Scientist: The target is a Replication factor A C-terminal domain-containing protein from Neocallimastigaceae: MPITKIRNILSSKQIPNKYRCRVKVVDYMPRKFENFTRPYCTICKKTFDKVKDHEPVCVRCEASGNKIKYAFLFSLLVEDDGKHFLPIIIFEIGKLWKFGTKHYYIDKEKVIGGSKTTLCGNYFDVCIERYKTKQGIRQKVFDTRLI

The starting antibody Fv, numbered sequentially along its heavy (H:) and light (L:) chains, is: VH: QVQLVQSGAEVKKPGSSVKVSCKASGYNIKYYSMHWVRQAPGQGLEWIGYIFLVFGALEYNQKFKDKATITADESTNTAYMELSSLRSEDTAVYYCARITLREGYWGQGTLVTVSS VL: DIQMTQSPSTLSASVGDRVTITCSASSSVIAIHWYQQKPGKAPKLLIYTNSNLASGVPARFSGSGSGTEFTLTISSLQPDDFATYYCHQVSDAPLTFGQGTKVEVK

In silico complex, binder last:
Amino acid sequence: MPITKIRNILSSKQIPNKYRCRVKVVDYMPRKFENFTRPYCTICKKTFDKVKDHEPVCVRCEASGNKIKYAFLFSLLVEDDGKHFLPIIIFEIGKLWKFGTKHYYIDKEKVIGGSKTTLCGNYFDVCIERYKTKQGIRQKVFDTRLI
Amino acid sequence: QVQLVQSGAEVKKPGSSVKVSCKASGYNIKYYSMHWVRQAPGQGLEWIGYIFLVFGALEYNQKFKDKATITADESTNTAYMELSSLRSEDTAVYYCARITLREGYWGQGTLVTVSS
Amino acid sequence: DIQMTQSPSTLSASVGDRVTITCSASSSVIAIHWYQQKPGKAPKLLIYTNSNLASGVPARFSGSGSGTEFTLTISSLQPDDFATYYCHQVSDAPLTFGQGTKVEVK
């Protein structure tokens, strides 16, 4: 899959579509690392808000224990030329230990830390799917290892 | 050439409000968070909160949640911060700043003086 | 909230001195910035994300550290370097500042 520039993605009327981009991280959301993850109910197939210092219980069906996983759910703002920007969503289920610490191919220090190997300081390739929602156009990461 | 130009100094009476503007040039404020920081006379820097339009995000330091209101207008590329129910301890220089993992651009500051 | 504590609060130094300022976080932080501020002026970015020199900043400034302990170093103090320095953690809201370190003429 050839590299597509962000300016060409933004001008394209083909939605939905998939792209490969070579980008740097400019910023991220949410602004608290512990909130990069959310509990996910495997019965309802939805995330829900965690209650601090409590075992997660699904707000919809009251499932608990091994029926609950944690998912990455966070966003990066990326750019390729310093002039054009794309928000991208990272959603990944079941690859995290309890609260928010380690993912075997996502490490917060490699994404946002100050080392020369961080994604904020280096170009990296990302595959995105651009799609339309009621709230507007979104981009979600797919088939990409963020290490 | 990123520039943040703030509105001018204000002298206010206790109990009134003030709205400080921060006009950005050289970039689109939609794609960068805009932060507000205060510095009381002779004191250090305090983070008030930010607005981040592309994500629809708005967050306050709990200390300022009932004092400050942060807004932005994309069409004029301008951010605003309103301070309500002013008291003498609200006297400070207020800065807007574009802060990312790799950047920190600051406005010139706006002195708000609250005196009877 | 993550508290950032700078040491020392005030430092007397002469031109040519090696100056070291430390910043301790109450819990682990990913990214901090270092700022210089002179009276009546806005803060100026020196070091971004722990150790990266900002554009136009002299090479005598350097940053190091990770986790809870961070250091700003001025290898040979110049007359233009007498100012107040702040660390600022930029990874976890609220984005708290250190209390500042004033570097003044001995």
């Amino acid at each position: 899959m050839p590299i597509t520039k962000i300016r060409n993605i933004l001008s394209s009327k083909q939605i939905p579509n998939k792209y490969r981009c070579r980008v740097k991280v400019v910023d991220y959301m949410p602004r608290k690392f512990e909130n990069f993850t959310r509990p996910y109910c495997t019965i309802c197939k939805k995330t829900f808000d965690k209650v601090k210092d409590h075992e997660p219980v699904c707000v919809r069906c009251e499932a608990s224990g091994n029926k609950i996983k944690y998912a990455f759910l966070f966003s990066l703002l990326v750019e390729d030329d310093g002039k054009h920007f794309l928000p991208i969503i990272i959603f990944e289920i079941g690859k995290l230990w309890k609260f928010g610490t380690k993912h075997y191919y996502i490490d917060k220090e490699k994404v946002i830390g100050g080392s020369k190997t961080t994604l904020c300081g280096n170009y990296f390739d990302v595959c995105i799917e651009r799609y339309k929602t009621k709230q507007g156009i979104r981009q979600k990461v797919f088939d990409t290892r963020l290490i | 050439q990123v520039q943040l130009v703030q509105s001018g100094a204000e002298v206010k009476k206790p109990g009134s409000s003030v709205k400080v503007s921060c006009k950005a040039s050289g970039y689109n404020i939609k794609y960068y968070s805009m932060h507000w920081v205060r510095q009381a006379p002779g004191q250090g820097l305090e983070w008030i909160g930010y607005i981040f339009l592309v994500f629809g995000a708005l967050e306050y330091n709990q200390k300022f949640k009932d004092k400050a209101t942060i807004t932005a207008d994309e069409s004029t590329n301008t951010a605003y911060m309103e301070l309500s129910s002013l008291r003498s301890e609200d006297t400070a220089v207020y800065y807007c700043a574009r802060i990312t993992l790799r950047e920190g651009y600051w406005g010139q500051g706006t002195l708000v003086t609250v005196s009877s | 909230d993550i508290q950032m504590t700078q040491s020392p609060s005030t430092l007397s130094a002469s031109v040519g001195d090696r100056v070291t300022i430390t910043c301790s976080a109450s819990s682990s932080v990913i990214a901090i910035h270092w700022y210089q501020q002179k009276p009546g002026k806005a803060p100026k970015l020196l070091i971004y994300t722990n150790s990266n020199l900002a554009s136009g900043v002299p090479a005598r400034f350097s940053g190091s550290g990770s986790g809870t302990e961070f250091t700003l170093t001025i290898s040979s103090l110049q007359p233009d370097d007498f100012a107040t320095y702040y660390c600022h953690q930029v990874s976890d809201a609220p984005l708290t500042f250190g209390q500042g370190t004033k570097v003044e003429v001995k």

Colleague: All structures and binding outcomes here are predicted, not measured.

Scientist: L:Ser91 in CDR-L3 makes a backbone hydrogen bond to target Tyr28. Does L:Ser91→Gln reduce affinity?

Colleague: No, it raises predicted affinity and is carried forward. Glutamine keeps that bond and reaches target Ile112, so its length may help fill the interface.

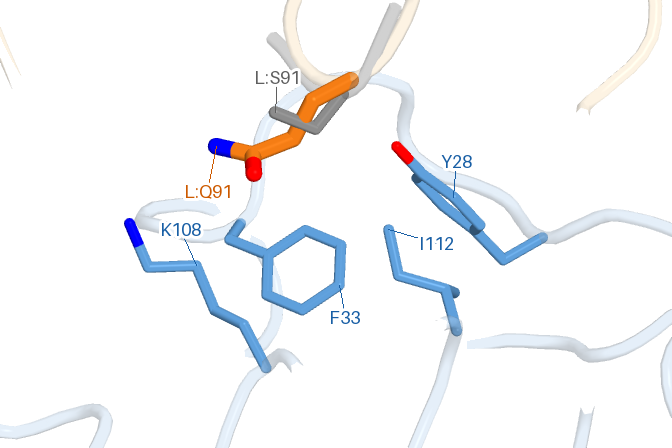
L:Ser91→Gln near target Tyr28 and Ile112, with the old side chain gray, the new one orange and target residues blue. Throughout, dashed lines are the polar contacts of just the one model drawn; the text goes by what most predictions agree on, which may be fewer bonds.

Scientist: H:Ser33 grazes target Asp27, and L:Ala93 lies against target Arg31, their backbones hydrogen-bonded. Is H:Ser33→Arg with L:Ala93→Ser beneficial, detrimental or neutral?

Colleague: Detrimental, by prediction. Arginine forms a salt bridge with Asp27, but serine loses the Arg31 bond and H:Tyr50 leaves target Met29. Those losses may outweigh the gain, though neither substitution is isolated.

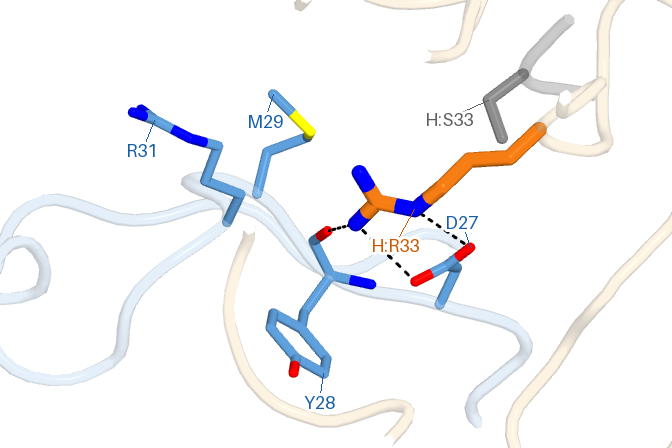
H:Ser33→Arg near target Asp27 and Tyr28.

Scientist: H:Phe55 in CDR-H2 covers target Met29, Ser75, Leu77 and Pro87. Should I worry about H:Phe55→Met?

Colleague: Yes, binding is predicted to worsen. Methionine picks up target Tyr28 and Leu76 but loses Leu77 and Pro87. A broad ring probably covers this hydrophobic patch better than a flexible chain.

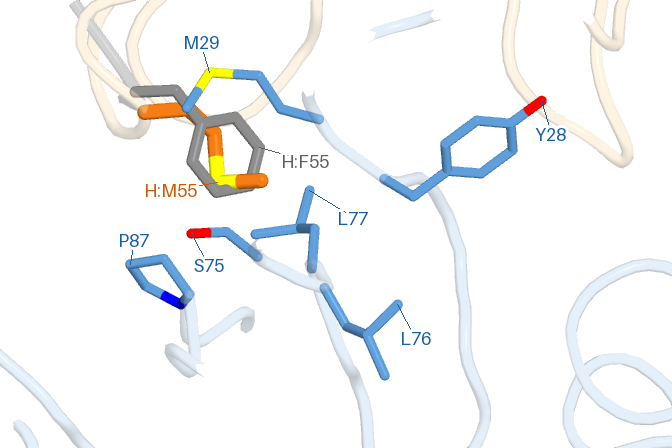
H:Phe55→Met near target Met29, Leu77 and Pro87.

Scientist: Next door, H:Gly56 has no stable target contact. How would you classify H:Gly56→Pro?

Colleague: As affinity-reducing in the model. Proline makes no lasting contact either, but its rigid backbone may suit the loop poorly.

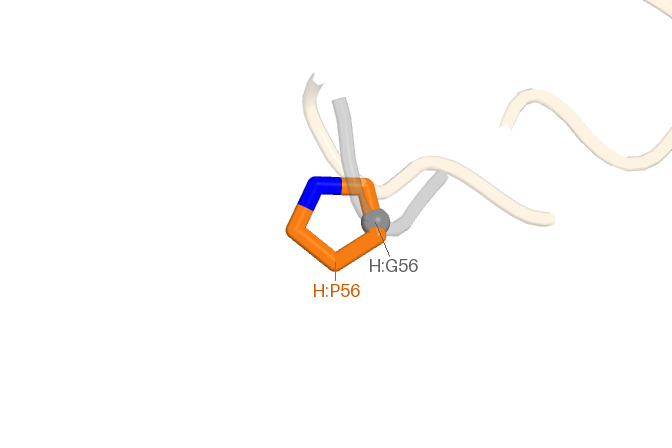
H:Gly56→Pro, with no target residue close enough to draw.

Scientist: H:Phe52 rests on target Asp27, Met29 and Leu77, while L:Gln91 contacts Tyr28 and Ile112. Does H:Phe52→Glu with L:Gln91→Glu lower affinity?

Colleague: No, predicted affinity stays about level, and the pair is not kept. H:Glu52 retains only Met29, while L:Glu91 forms a salt bridge with target Lys108. A gain may be masking a loss.

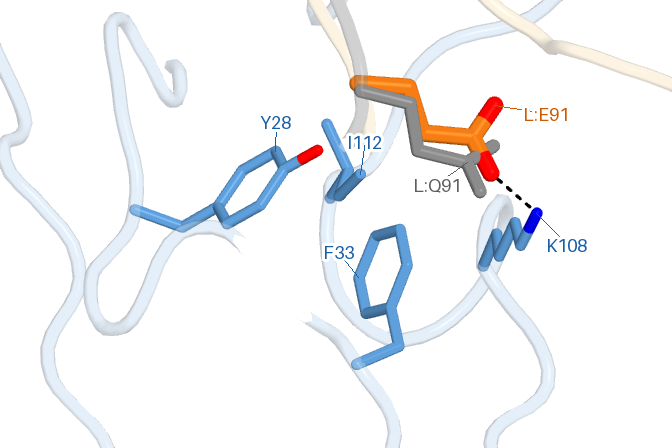
L:Gln91→Glu near target Tyr28, Phe33 and Lys108.

Scientist: L:Asp92 touches target Lys32 and hydrogen-bonds to the backbone of Phe33. Which label fits L:Asp92→Leu?

Colleague: Strongly detrimental, the prediction says. Leucine reaches target Phe36 and Lys108, but its side chain cannot hydrogen-bond. This lysine-flanked spot likely prefers an acid.

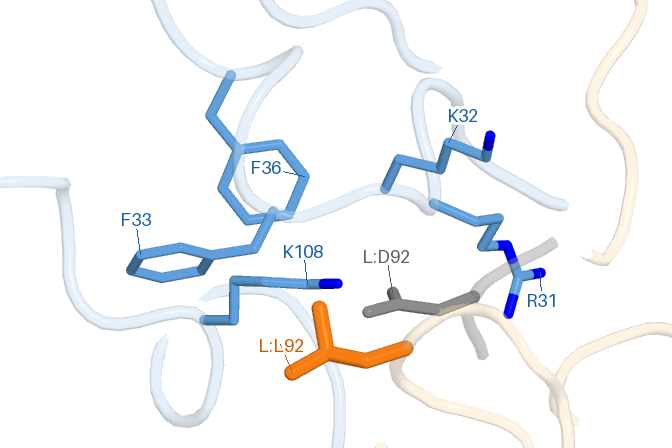
L:Asp92→Leu near target Lys32, Phe33 and Lys108.

Scientist: H:Leu101 in CDR-H3 contacts target Tyr28, Ile112 and Cys120, and H:Phe55 covers the Leu77 patch. Could H:Phe55→Val with H:Leu101→Met wreck binding?

Colleague: Yes, predicted binding is far worse. The antibody shifts, putting valine on target Leu73, Phe74 and Ser75, and methionine on Val26 and Arg31. Both original residues may anchor the pose, but their shares can't be separated.

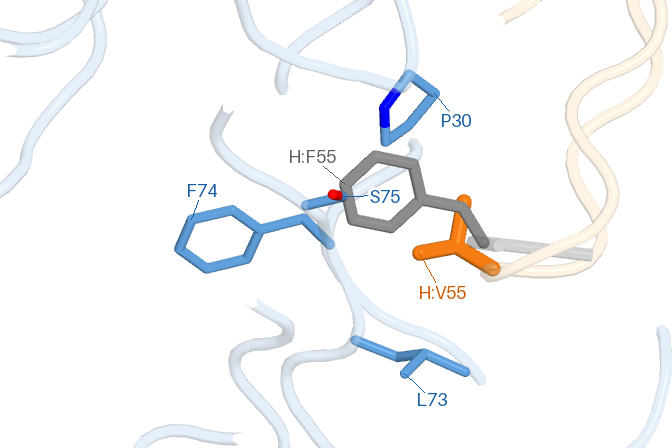
H:Phe55→Val near target Leu73, Phe74 and Ser75, with the old binder overlaid on the new pose.

Scientist: L:Ile30 in CDR-L1 leans on target Lys108, Glu109 and Ile112. Is L:Ile30→Trp enhancing, reducing or neutral?

Colleague: It reduces predicted affinity. Tryptophan trades those partners for target Tyr28, Phe33, Lys116 and Leu119, suggesting it is too bulky for the original spot.

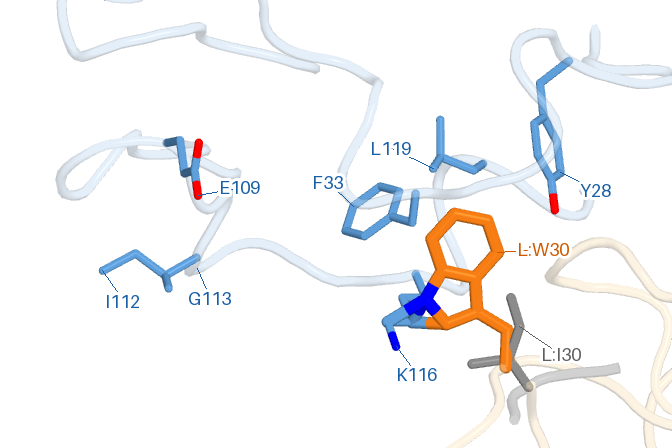
L:Ile30→Trp near target Tyr28, Phe33 and Ile112.

Scientist: H:Tyr31 sits on target Phe85, and H:Arg102 on Cys120. Does H:Tyr31→Phe with H:Arg102→Tyr weaken binding?

Colleague: No, computed affinity rises, making this the best design so far. H:Phe31 keeps Phe85, while H:Tyr102 adds target Val26 and Gly121. Extra packing and removing a positive charge near target Lys24 could help, though either substitution may be responsible.

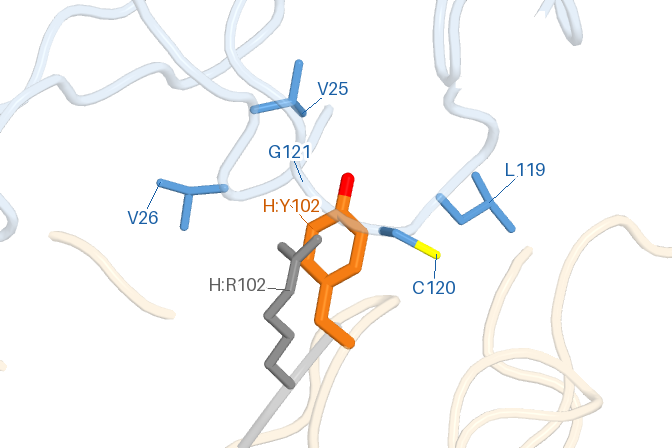
H:Arg102→Tyr near target Val26, Cys120 and Gly121.

Scientist: L:Ile30 now touches target Phe33 and Ile112, and L:Gln91 contacts Tyr28 and Phe33. What label goes on L:Ile30→Gly with L:Gln91→Ser?

Colleague: Beneficial in the prediction, and both are carried forward. Glycine only brushes the target, serine keeps the Tyr28 bond, and L:Asp92 gains a salt bridge to target Lys108. Less bulk may let these loops settle better, so glutamine's earlier advantage may depend on its neighbors.

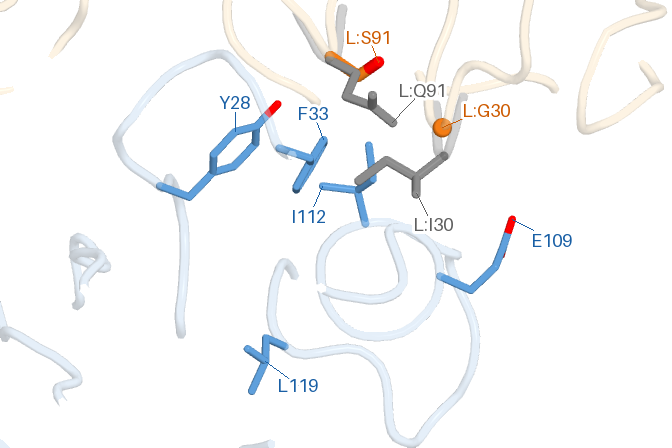
L:Gln91→Ser and L:Ile30→Gly near target Tyr28, Phe33 and Ile112.

Scientist: H:Phe52 still meets target Asp27, Met29 and Leu77, and H:Leu101 meets Ile112 and Cys120. Is H:Phe52→Tyr with H:Leu101→Arg cause for concern?

Colleague: Yes, binding is expected to worsen sharply. Tyrosine hydrogen-bonds to Asp27 but loses Leu77, and arginine bonds to the backbone of target Ile112 and Gly113. The new bonds may not repay burying polar groups, though either substitution could be the cause.

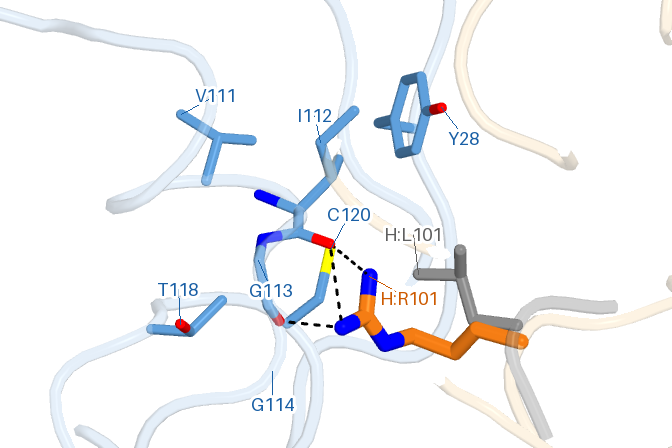
H:Leu101→Arg near target Ile112, Gly113 and Cys120.

Scientist: With H:Phe52 on those same partners, how do you classify H:Phe52→Asp alone?

Colleague: As strongly affinity-reducing in the model. The pose moves, aspartate keeps only target Met29, and H:Val54 and H:Phe55 also lose Leu77. A short acid probably packs poorly and repels target Asp27. The earlier glutamate is longer and may have had compensation from L:Glu91.

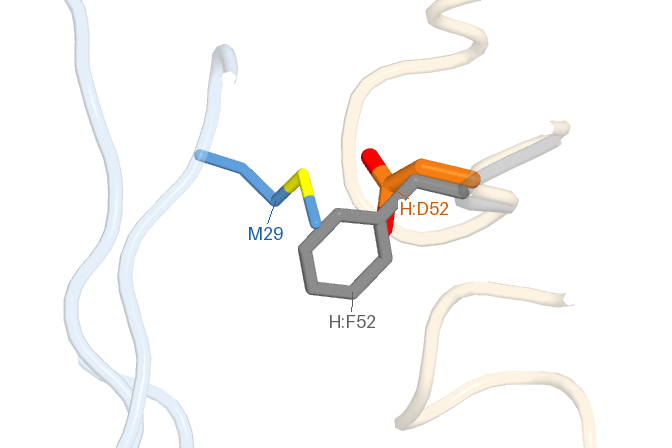
H:Phe52→Asp beside target Met29, with the old binder overlaid on the new pose.

Scientist: The restored L:Ser91 has its backbone bond to target Tyr28. Does L:Ser91→Asn cost affinity?

Colleague: Yes, predicted affinity falls steeply. Asparagine keeps that bond, adds another to Tyr28 and touches target Ile112. The contacts don't explain the drop, since glutamine also reaches Ile112.

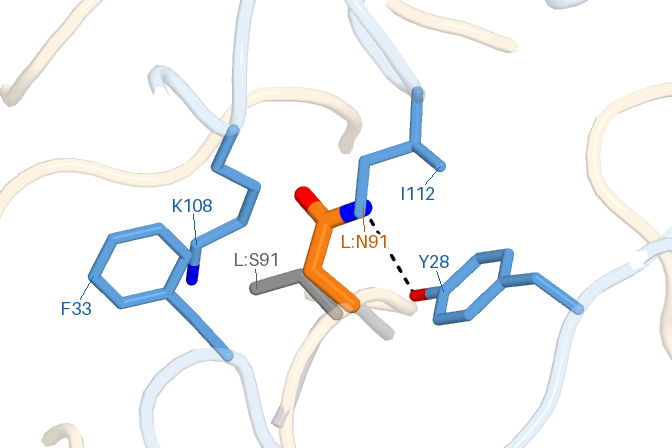
L:Ser91→Asn near target Tyr28 and Ile112.

Scientist: L:Val29 just brushes target Lys108, as L:Thr49 in CDR-L2 does Ile112. How would you label L:Val29→Thr with L:Thr49→Lys?

Colleague: Neutral by prediction, so neither is kept. Threonine stays marginal, while lysine hydrogen-bonds to the backbone of target Ile112 and Gly113. Such bonds at the rim may merely replace bonds to water.

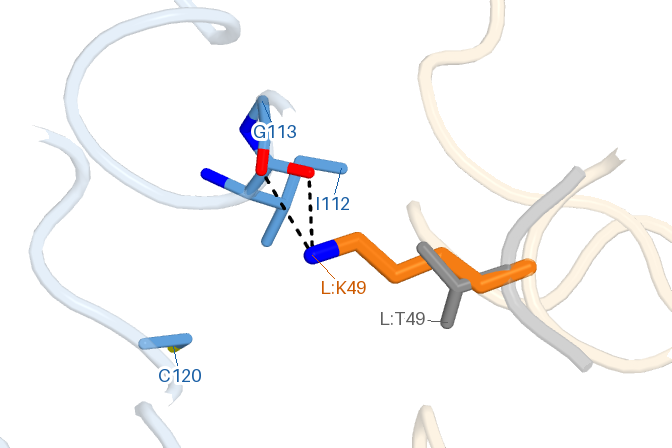
L:Thr49→Lys near target Ile112 and Gly113.

Scientist: H:Phe31 in CDR-H1 rests against target Phe85. Might H:Phe31→Ile spoil binding?

Colleague: Yes, it is predicted to be much worse. Isoleucine touches Phe85 and target Leu77, while H:Val54 loses Leu77. Phe85 probably prefers a flat aromatic partner to a branched one.

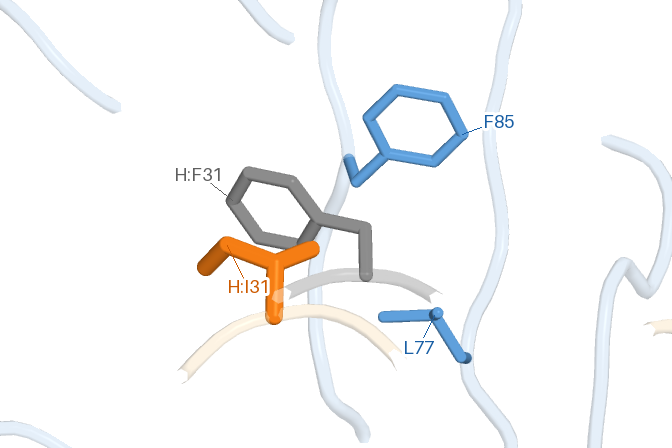
H:Phe31→Ile near target Leu77 and Phe85.

Scientist: Which design is best overall?

Colleague: The one with H:Tyr31→Phe, H:Arg102→Tyr and L:Ile30→Gly, with L:Ser91 restored. It has a confidently modelled interface and far better predicted binding than the start: VH: QVQLVQSGAEVKKPGSSVKVSCKASGYNIKFYSMHWVRQAPGQGLEWIGYIFLVFGALEYNQKFKDKATITADESTNTAYMELSSLRSEDTAVYYCARITLYEGYWGQGTLVTVSS VL: DIQMTQSPSTLSASVGDRVTITCSASSSVGAIHWYQQKPGKAPKLLIYTNSNLASGVPARFSGSGSGTEFTLTISSLQPDDFATYYCHQVSDAPLTFGQGTKVEVK

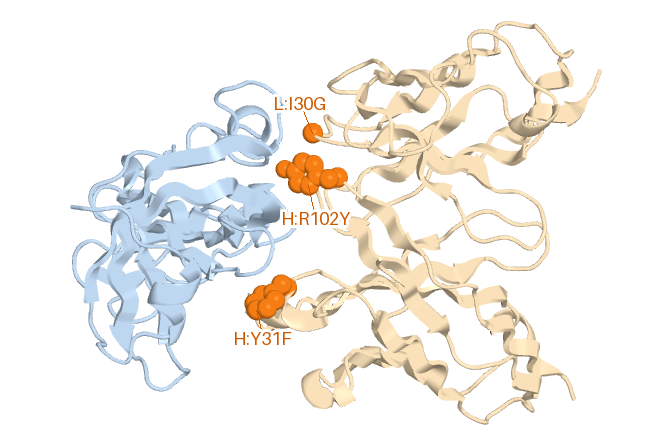
The final complex, with the target pale blue, the binder pale orange and side chains that differ from the start as orange spheres.

Scientist: So what does this target want from a binder?

Colleague: The predictions favor aromatic rings at H:31, H:52 and H:55, covering target Phe85, Met29, Leu77 and Pro87. They favor an acid at L:92 between target Lys32 and Lys108, and backbone bonds from L:Ser91 and L:Ala93 to target Tyr28 and Arg31. On evidence from paired substitutions, they also favor leucine at H:101 against target Ile112, tyrosine at H:102 against Val26 and Gly121, and glycine at L:30 together with serine at L:91.

They argue against tryptophan at L:30, asparagine at L:91, proline at H:56, aspartate at H:52, and trading hydrophobic packing for extra polar bonds.